# Nanobody against a Marinobacterium anti-anti-sigma factor: interface notes

The target is an anti-anti-sigma factor from Marinobacterium, a member of a protein family that helps bacteria control which genes they transcribe. The site poses a mixed chemical problem. Two helices and a nearby loop present a greasy surface, but amides and acids are scattered across it and around its rim. A binder has to cover the greasy part without leaving those polar groups poorly matched.

Target sequence: MGLEIKQDNTTAFVGVQDEMTIYTVALHWDQLSPLLAQVKAMELDLSAVTEIDSAGVQLLLALKQESTRLHNRFELCRPNDGVVELLQLLRLEQALPVAAGVSGQEAVCNG

The binder is a nanobody, numbered here sequentially along the chain.

Starting design: EVQLVESGGGLVQAGGSLRLSCVASGITLGGNANAWYRQPPGNERDWVATIFEDKTEYADSVKGRFTVSRDNAKNTLYLQMNSLEPEDTATYYCWDVLHNIWGQGTLVTVSS

A model of the two together, with the target as the first chain:
């Protein structure tokens, strides 16, 4: 079990506790995409991600696109150093804005 | 127009083989994670296989029987299905993860 999921009527709060790689992308999609249809917002906590590769980043983009299609709010929270470094390497900070606890245009998730 | 189009489905006897193709237009598959899913009649869609770069991964139910591959020059994803069983009967879909684009599906029916 790699995802920690809590939800109320409007928001799913998801913590990723495993890797985000080719080995997990389908499992994560299968668990999270139906949840997007049940809520109005998803907040994805990336602080406990154990490893990430560019397939994992592709999943984040797919989840964001699906959330946009459903008119839902989708937020990435508390990325650890590995996640931040990969997003910077791929030049995706604006496409996948991550709350940094600093004022800006993106909402800050609950920790 | 961005499309993924599956083909190669059909009726086959148990123990037989089929190769499915998924041709992409409007996007390039190379560099992306791509997957095959299937939806048995009256059931939820199930993951089958994923390919990314030189790595592949398979659902336990198809390991050793199915092989996913990609030909970047033809912009085509393949699923080679051997030793087919009636439980493999489903509509098979391809998925490009990066663009979150799905094909329309191709039906595979395996008779006993």
């Amino acid at each position: 079990m790699g995802l920690e999921i809590k939800q109320d009527n409007t928001t799913a709060f998801v913590g990723v506790q495993d890797e985000m790689t080719i080995y997990t992308v389908a499992l994560h999609w299968d668990q999270l995409s139906p949840l997007l249809a049940q809520v109005k917002a998803m907040e994805l906590d990336l602080s406990a991600v154990t490893e990430i590769d560019s397939a994992g980043v592709q999943l984040l983009l797919a989840l964001k696109q699906e959330s946009t299609r459903l008119h839902n709010r989708f937020e990435l929270c508390r990325p650890n150093d590995g996640v931040v470094e990969l997003l910077q390497l791929l030049r995706l900070e604006q496409a996948l804005p991550v709350a940094a606890g600093v004022s800006g245009q993106e909402a800050v998730c609950n920790g | 127009e961005v499309q993924l189009v599956e083909s190669g489905g059909g009726l086959v006897q148990a123990g037989g083989s089929l190769r499915l193709s998924c041709v992409a237009s409007g996007i390039t598959l190379g560099g992306n994670a791509n997957a095959w899913y299937r939806q048995p009649p009256g059931n939820e869609r199930d993951w089958v296989a994923t390919i990314f770069e030189d790595k592949t991964e398979y659902a336990d139910s198809v390991k050793g029987r199915f092989t996913v591959s990609r030909d970047n020059a033809k912009n085509t994803l393949y699923l080679q299905m051997n030793s087919l069983e009636p439980e493999d009967t489903a509509t098979y879909y391809c998925w490009d993860v990066l663009h979150n684009i799905w094909g329309q599906g191709t039906l595979v029916t395996v008779s006993s």

On the target, Ile22, Val25, Ala26, Trp29, Ala55 and Ala62 supply most of the nonpolar surface, while Asp30, Gln58, Gln65 and Glu66 supply the polar groups. In the starting model, binder CDR2 covered the Ile22 loop, with Phe52 resting on target Ile22, Ser54 and Ala55. CDR1 met target Gln58 through backbone hydrogen bonds from Gly31 and Ala33. CDR3 ran along the helices, where Trp95 met Trp29 and Asn100 hydrogen-bonded to Glu66. Framework Tyr37 hydrogen-bonded to Asp30.

Both the structures and the outcomes below are computed, not measured; they are what a structure prediction model expects, and real binding may differ.

## Phe52, the tip of CDR1 and Asn100

After F52W in CDR2, the binder was predicted to lose affinity relative to the running best, which stayed as it was. Phe52 had lain against target Ile22, Ser54 and Ala55. The model gave no dependable placement for the tryptophan. Its larger ring system may have been too bulky for the space the phenylalanine filled.

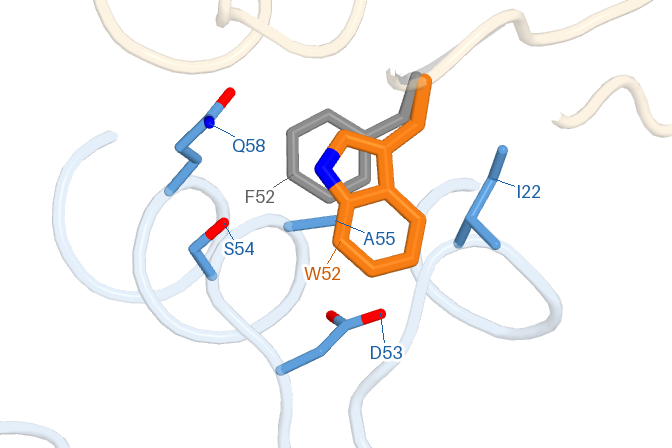
F52W, with the old side chain in gray, the new one in orange and target residues Ile22, Asp53, Ser54, Ala55 and Gln58 in blue. Throughout, dashed lines are the polar contacts of just the one model drawn; some don't hold up in repeat predictions, and the text doesn't count them.

Against the target, G30S and N32H together made for a better binder by prediction, and both were carried forward. The contacts don't explain the gain. Residue 30 had no steady contact with the target before or after, and residue 32 stayed only at the margin of target Gln58. Since the two CDR1 mutations came together, neither can be credited alone.

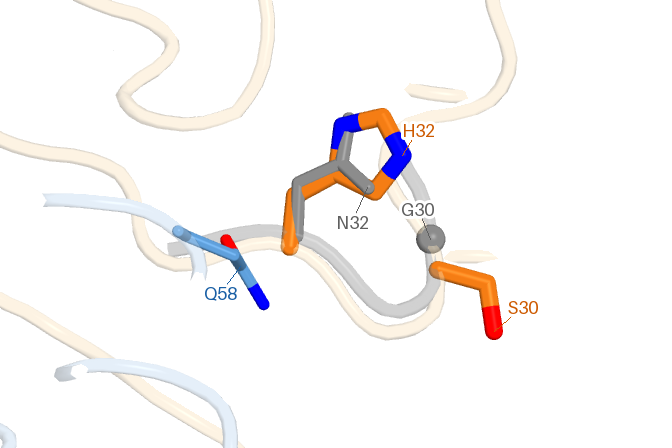
G30S and N32H in CDR1, with target Gln58.

In the modelled complex with the target, the N100G variant bound far less favorably than the running best and was dropped. Asn100, in CDR3, had touched target Trp29 and Ala62 in the running best. Glycine has no side chain with which to make such contacts, a likely reason for the drop, though the variant's own pose was too uncertain to read.

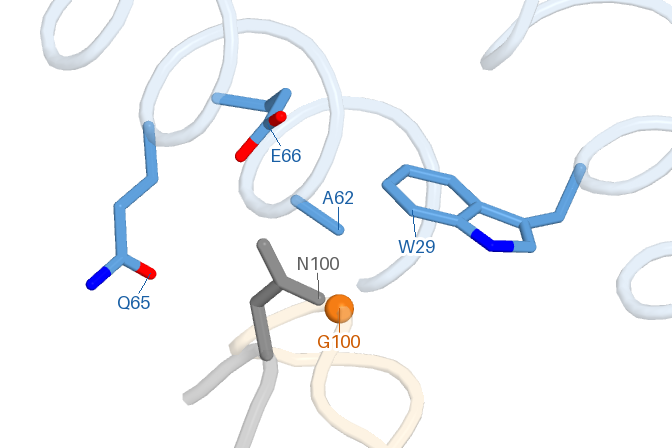
N100G in CDR3, with target residues Trp29, Ala62, Gln65 and Glu66.

## The CDR2 edge and the Tyr23 loop

Mutation: E57F; predicted binding: strongly weakened relative to the running best, which was kept. Glu57 sits at the far end of CDR2, where it had rested against target Tyr23. Phenylalanine could in principle stack on a tyrosine, but no reliable pose emerged. The loss of a polar, charged group at this edge may have counted against it.

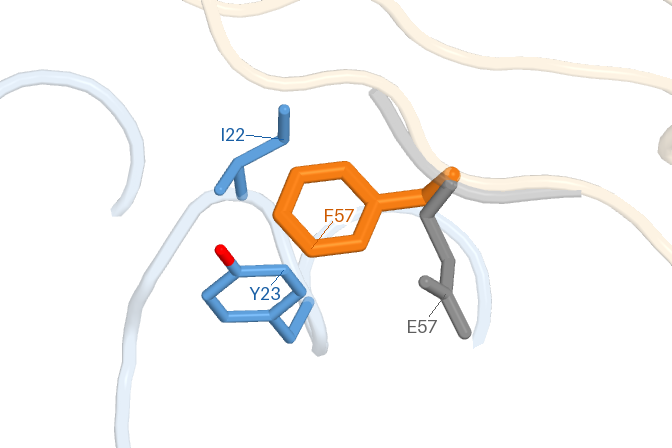
E57F at the end of CDR2, with target residues Ile22 and Tyr23.

Swapped into the running best, the F52Y change was predicted to impair binding to the target severely, so Phe52 remained. Tyrosine keeps the aromatic ring and adds a hydroxyl. That polar group may have been unwelcome where phenylalanine had covered target Ile22 and Ala55, but the model did not settle on a position that would show this.

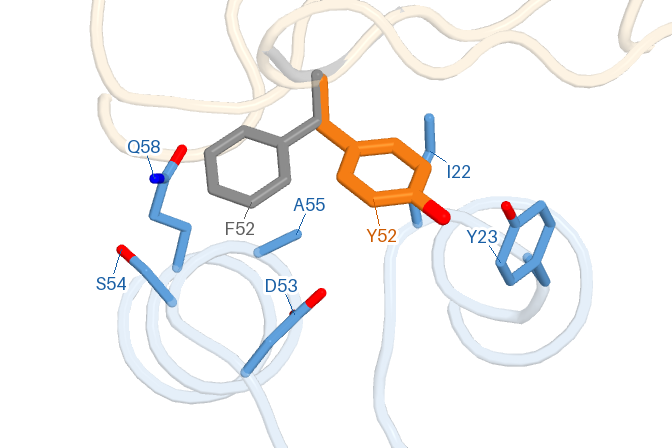
F52Y in CDR2, with target residues Ile22, Tyr23, Asp53, Ser54, Ala55 and Gln58.

Applied to the running best, H32Y and E57D together strongly disfavored binding in the prediction, and neither was kept. His32 had only grazed target Gln58, whereas Glu57 had a real contact with target Tyr23. Aspartate keeps the negative charge but is shorter, so reduced reach is one possible factor. The pair was not separated, and its pose was unclear.

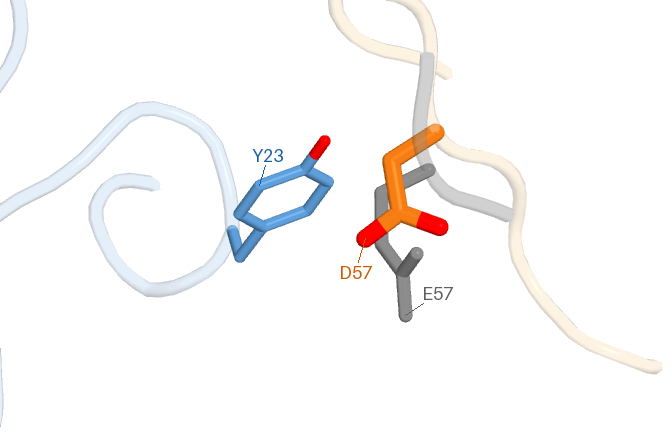
E57D, from the design that also carried H32Y, with target Tyr23.

## Across Ala55 and Gln58, from CDR1 to CDR3

After A33N, the binder was predicted to lose a great deal of affinity relative to the running best, which was retained. Ala33 in CDR1 had lain against target Ala55 while its backbone hydrogen-bonded to Gln58. Asparagine puts a polar amide beside that nonpolar alanine, a plausible penalty. The model offered no trustworthy view of its new contacts.

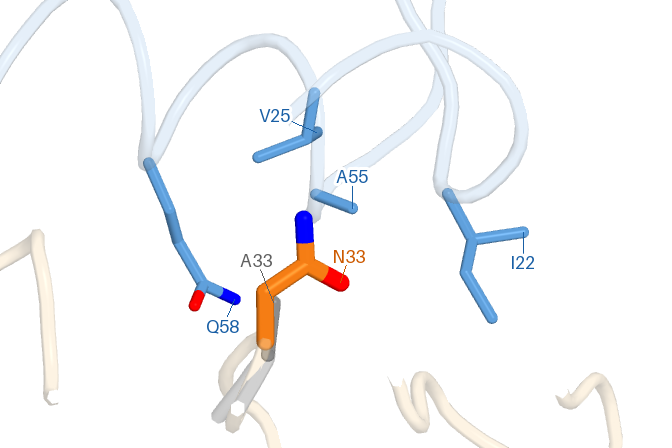
A33N in CDR1, with target residues Ile22, Val25, Ala55 and Gln58.

Against the target, F52L and V97K together made for a much worse binder by prediction, and the running best was unchanged. Phe52 had covered target Ile22, Ser54 and Ala55, and Val97 had met Val25 and Gln58. The double mutation removed an aromatic ring and put a charge in place of a nonpolar CDR3 side chain. Either could have hurt; the result doesn't say which, and the pose was not well defined.

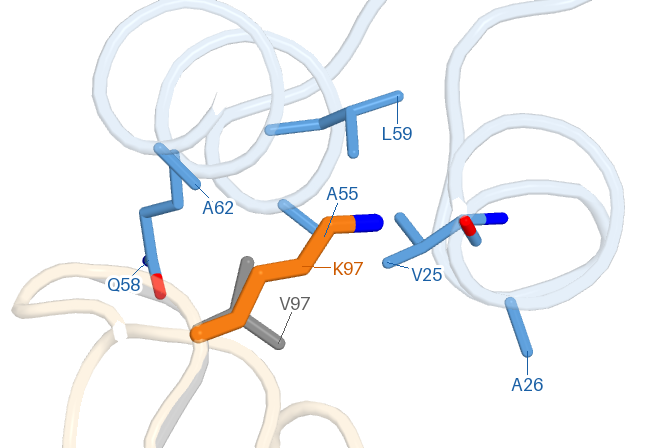
V97K, from the design that also carried F52L, with target residues Val25, Ala26, Ala55, Gln58, Leu59 and Ala62.

In the modelled complex with the target, the variant with F52D and K55E bound far less favorably than the running best, and both mutations were discarded. Phe52 had its usual contacts, and Lys55 had rested against target Ile22 and Tyr23. The changes swapped a nonpolar ring for an acid and reversed a positive charge. Poor burial of the new charge at residue 52 is a reasonable suspicion, but the two effects can't be separated.

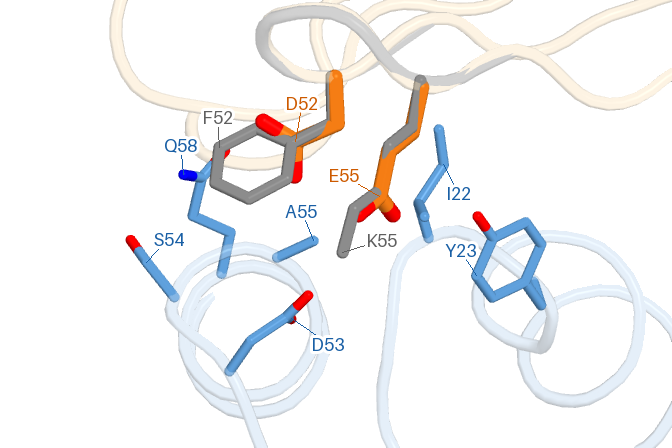
F52D and K55E in CDR2, with target residues Ile22, Tyr23, Asp53, Ser54, Ala55 and Gln58.

Mutation: A33V; predicted binding: greatly improved relative to the running best, and valine was carried forward. Val33 kept the contact with target Ala55 and the backbone hydrogen bond to Gln58, and its side chain now lay against Gln58 as well. Asn100 lost its contact with Trp29. The extra nonpolar coverage probably outweighed that loss.

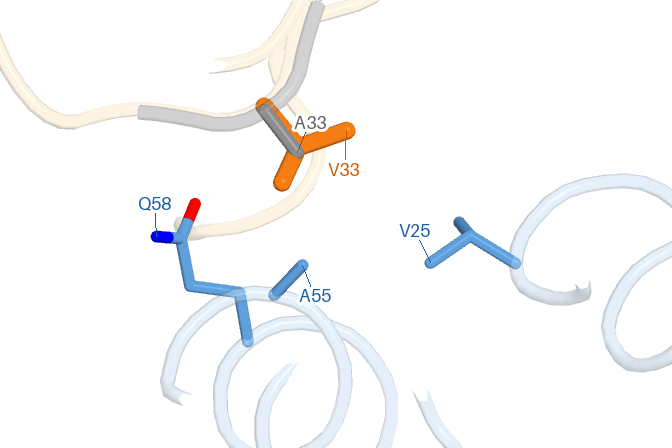
A33V in CDR1, with target residues Val25, Ala55 and Gln58.

Swapped into the running best, the V97P change was predicted to impair binding to the target severely, and Val97 stayed. Valine had filled a spot against target Val25 and Gln58. Proline is also nonpolar, but its ring restricts the backbone, which may have disturbed the shape of CDR3. No firm pose was available to test that idea.

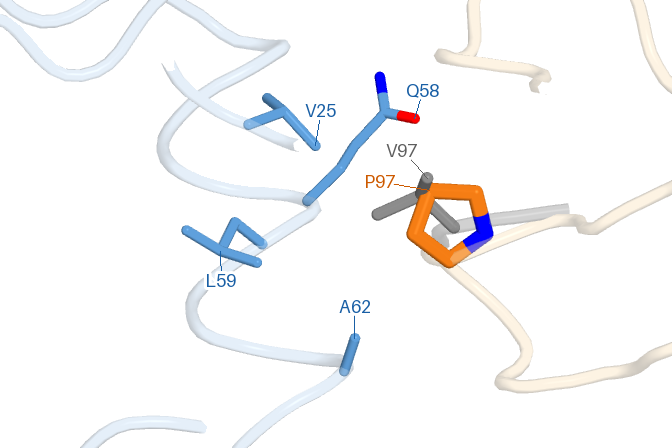
V97P in CDR3, with target residues Val25, Gln58, Leu59 and Ala62.

## The Gln65 and Glu66 end

Applied to the running best, N100L strongly disfavored binding in the prediction and was not kept. Asn100 had touched target Ala62 and hydrogen-bonded to Glu66. Leucine touched more of the target, reaching Trp29, Ala62, Gln65 and Glu66, but it could not replace the hydrogen bond, and neighboring Leu98 lost its contact with Gln58. The missing polar match to Glu66 is the likeliest cost.

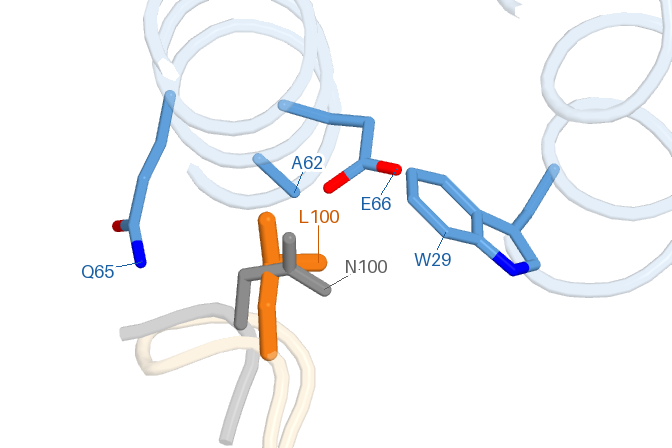
N100L in CDR3, with target residues Trp29, Ala62, Gln65 and Glu66.

After H99N, the binder was predicted to gain affinity over the running best, and asparagine was carried forward. The local contacts don't explain this. His99 had made a backbone hydrogen bond to target Gln65, while Asn99 came only marginally near that residue. Counting contacts at residue 99 alone would have pointed the other way.

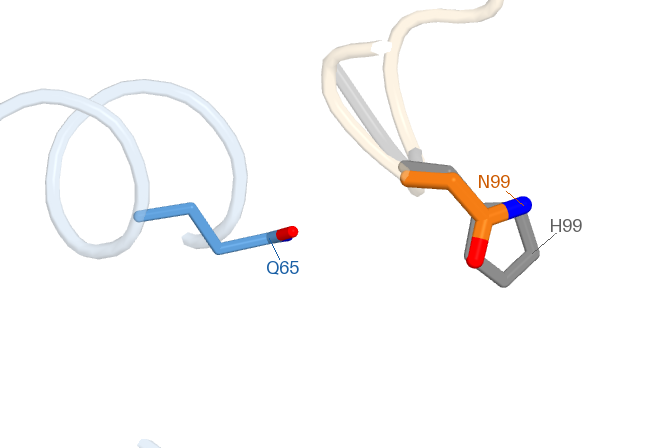
H99N in CDR3, with target Gln65.

## CDR2 beside Ile22 and Tyr23, and Trp95

Against the target, E57Y made for an essentially unchanged binder by prediction, so the running best kept Glu57. Tyr57 still rested against target Tyr23, and binder Trp95 picked up a contact with Val25 without a clear benefit. Tyrosine, although aromatic, has a polar hydroxyl, which may help it stand in for glutamate at this edge.

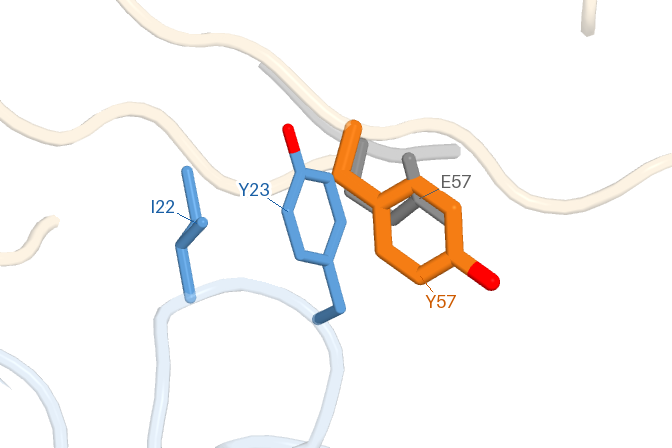
E57Y at the end of CDR2, with target residues Ile22 and Tyr23.

In the modelled complex with the target, the T50Y variant bound far less favorably than the running best and was rejected. Residue 50 still met target Ile22, but the whole pose shifted. Tyr37 gave up its contact and hydrogen bond with Asp30 and instead hydrogen-bonded to the backbone of Ile22. Trp47 moved from Ala26 to Ile22, and Val33 gained Ser54. The larger side chain probably forced this rearrangement.

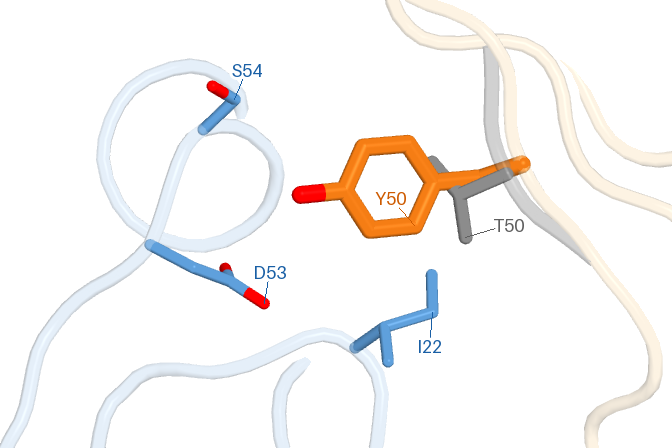
T50Y in CDR2, with target residues Ile22, Asp53 and Ser54.

Mutation: W95F; predicted binding: strongly weakened relative to the running best, which kept its tryptophan. Trp95 had lain against target Trp29. Phenylalanine is aromatic too, but smaller, and probably covered less of that surface. The model could not place it with confidence.

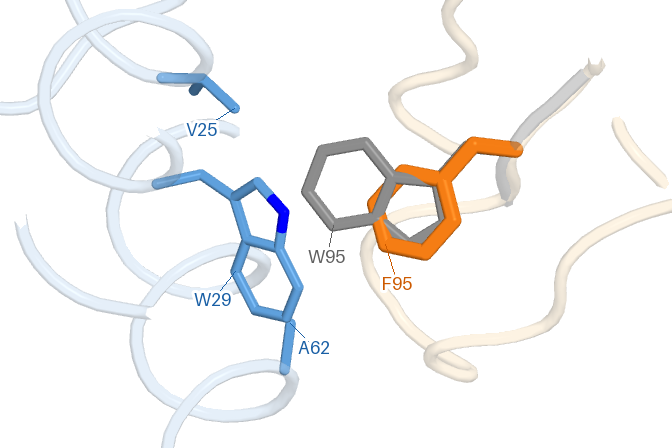
W95F in CDR3, with target residues Val25, Trp29 and Ala62.

## Asn100 revisited, Gly31 and Ile51

Swapped into the running best, the N100G change was predicted to impair binding to the target severely, and Asn100 was retained. This repeated an earlier mutation in a background that now held Val33 and Asn99. There, Asn100 had touched target Ala62 and Gln65 and hydrogen-bonded to Glu66. Glycine has no side chain to do any of this, and its pose remained unresolved.

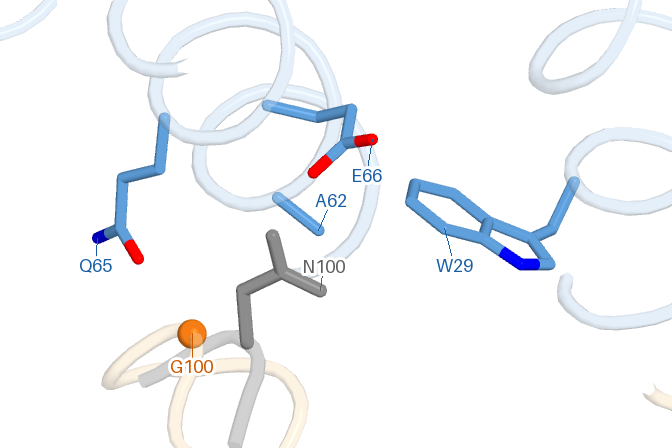
N100G in the Val33 and Asn99 background, with target residues Trp29, Ala62, Gln65 and Glu66.

Applied to the running best, G31R and N99H together disfavored binding in the prediction, and neither was adopted. Arg31 kept the backbone hydrogen bond to target Gln58. His99 regained one to Gln65, but Leu98 lost its own backbone hydrogen bond to Gln65 and Asn100 lost contact with that residue. This disturbance may have contributed, though the share due to each mutation is unknown.

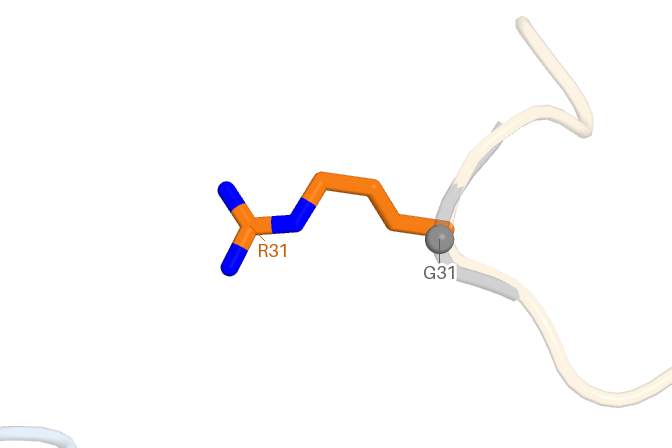
G31R in CDR1, from the design that also carried N99H, with no target residue close enough to be drawn.

After I51W, the binder was predicted to lose a great deal of affinity relative to the running best, which was left unchanged. Residue 51 only skimmed target Ile22 with either side chain, so direct contacts don't explain the size of the drop. Tryptophan's bulk may have strained CDR2 itself.

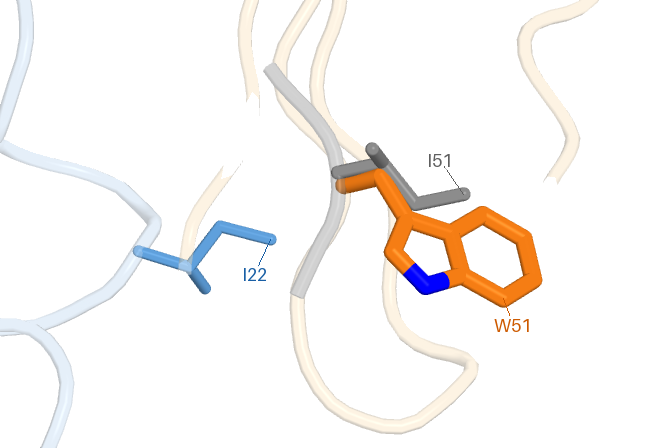
I51W in CDR2, with target Ile22.

The overall best was therefore the design carrying G30S, N32H, A33V and H99N, predicted to bind far better than the start.

Final design: EVQLVESGGGLVQAGGSLRLSCVASGITLSGHVNAWYRQPPGNERDWVATIFEDKTEYADSVKGRFTVSRDNAKNTLYLQMNSLEPEDTATYYCWDVLNNIWGQGTLVTVSS

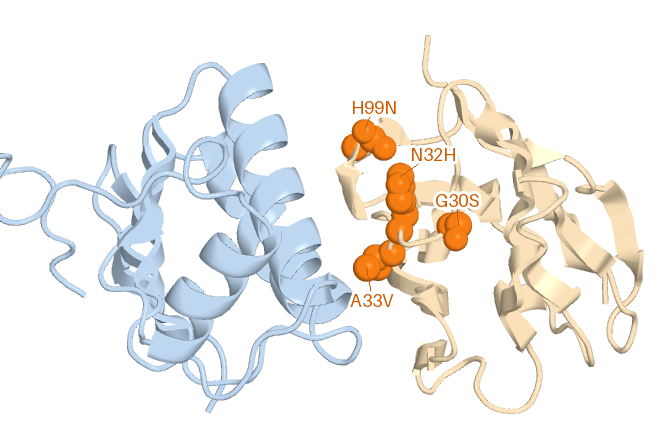
The whole final complex, with the target in pale blue, the binder in pale orange and the side chains that differ from the start as orange spheres.

## What this target wants from a binder

The predictions favor nonpolar side chains of the right size over the greasy center. Phe52 is best left alone: Trp and Tyr each lost ground, and Leu and Asp failed in paired designs. Residue 33 favors Val over Ala, and Asn should be avoided. Val97 suits its place near Val25 and Gln58; Pro failed there, as did Lys alongside another mutation. Trp95 is preferred over Phe against target Trp29.

At the rim, polarity matters more. Asn100 pairs contact with a hydrogen bond to Glu66, and neither Gly nor the greasier Leu replaced it. Residue 57 accepted Glu or Tyr beside Tyr23, while Phe did poorly in an earlier background and Asp failed together with H32Y. Asn99 is favored over His, for reasons the contacts leave open.

Bulk in CDR2 is a risk: Tyr50 shifted the pose, and Trp51 was costly despite little direct contact. Ser30 and His32 helped as a pair, and Lys55 was tested only in company, so their separate roles remain unknown. Tyr37, Trp47 and Trp102 contact Asp30, Ala26 and Trp29 in the final model, but were never varied; keeping them is the cautious choice, not a tested rule.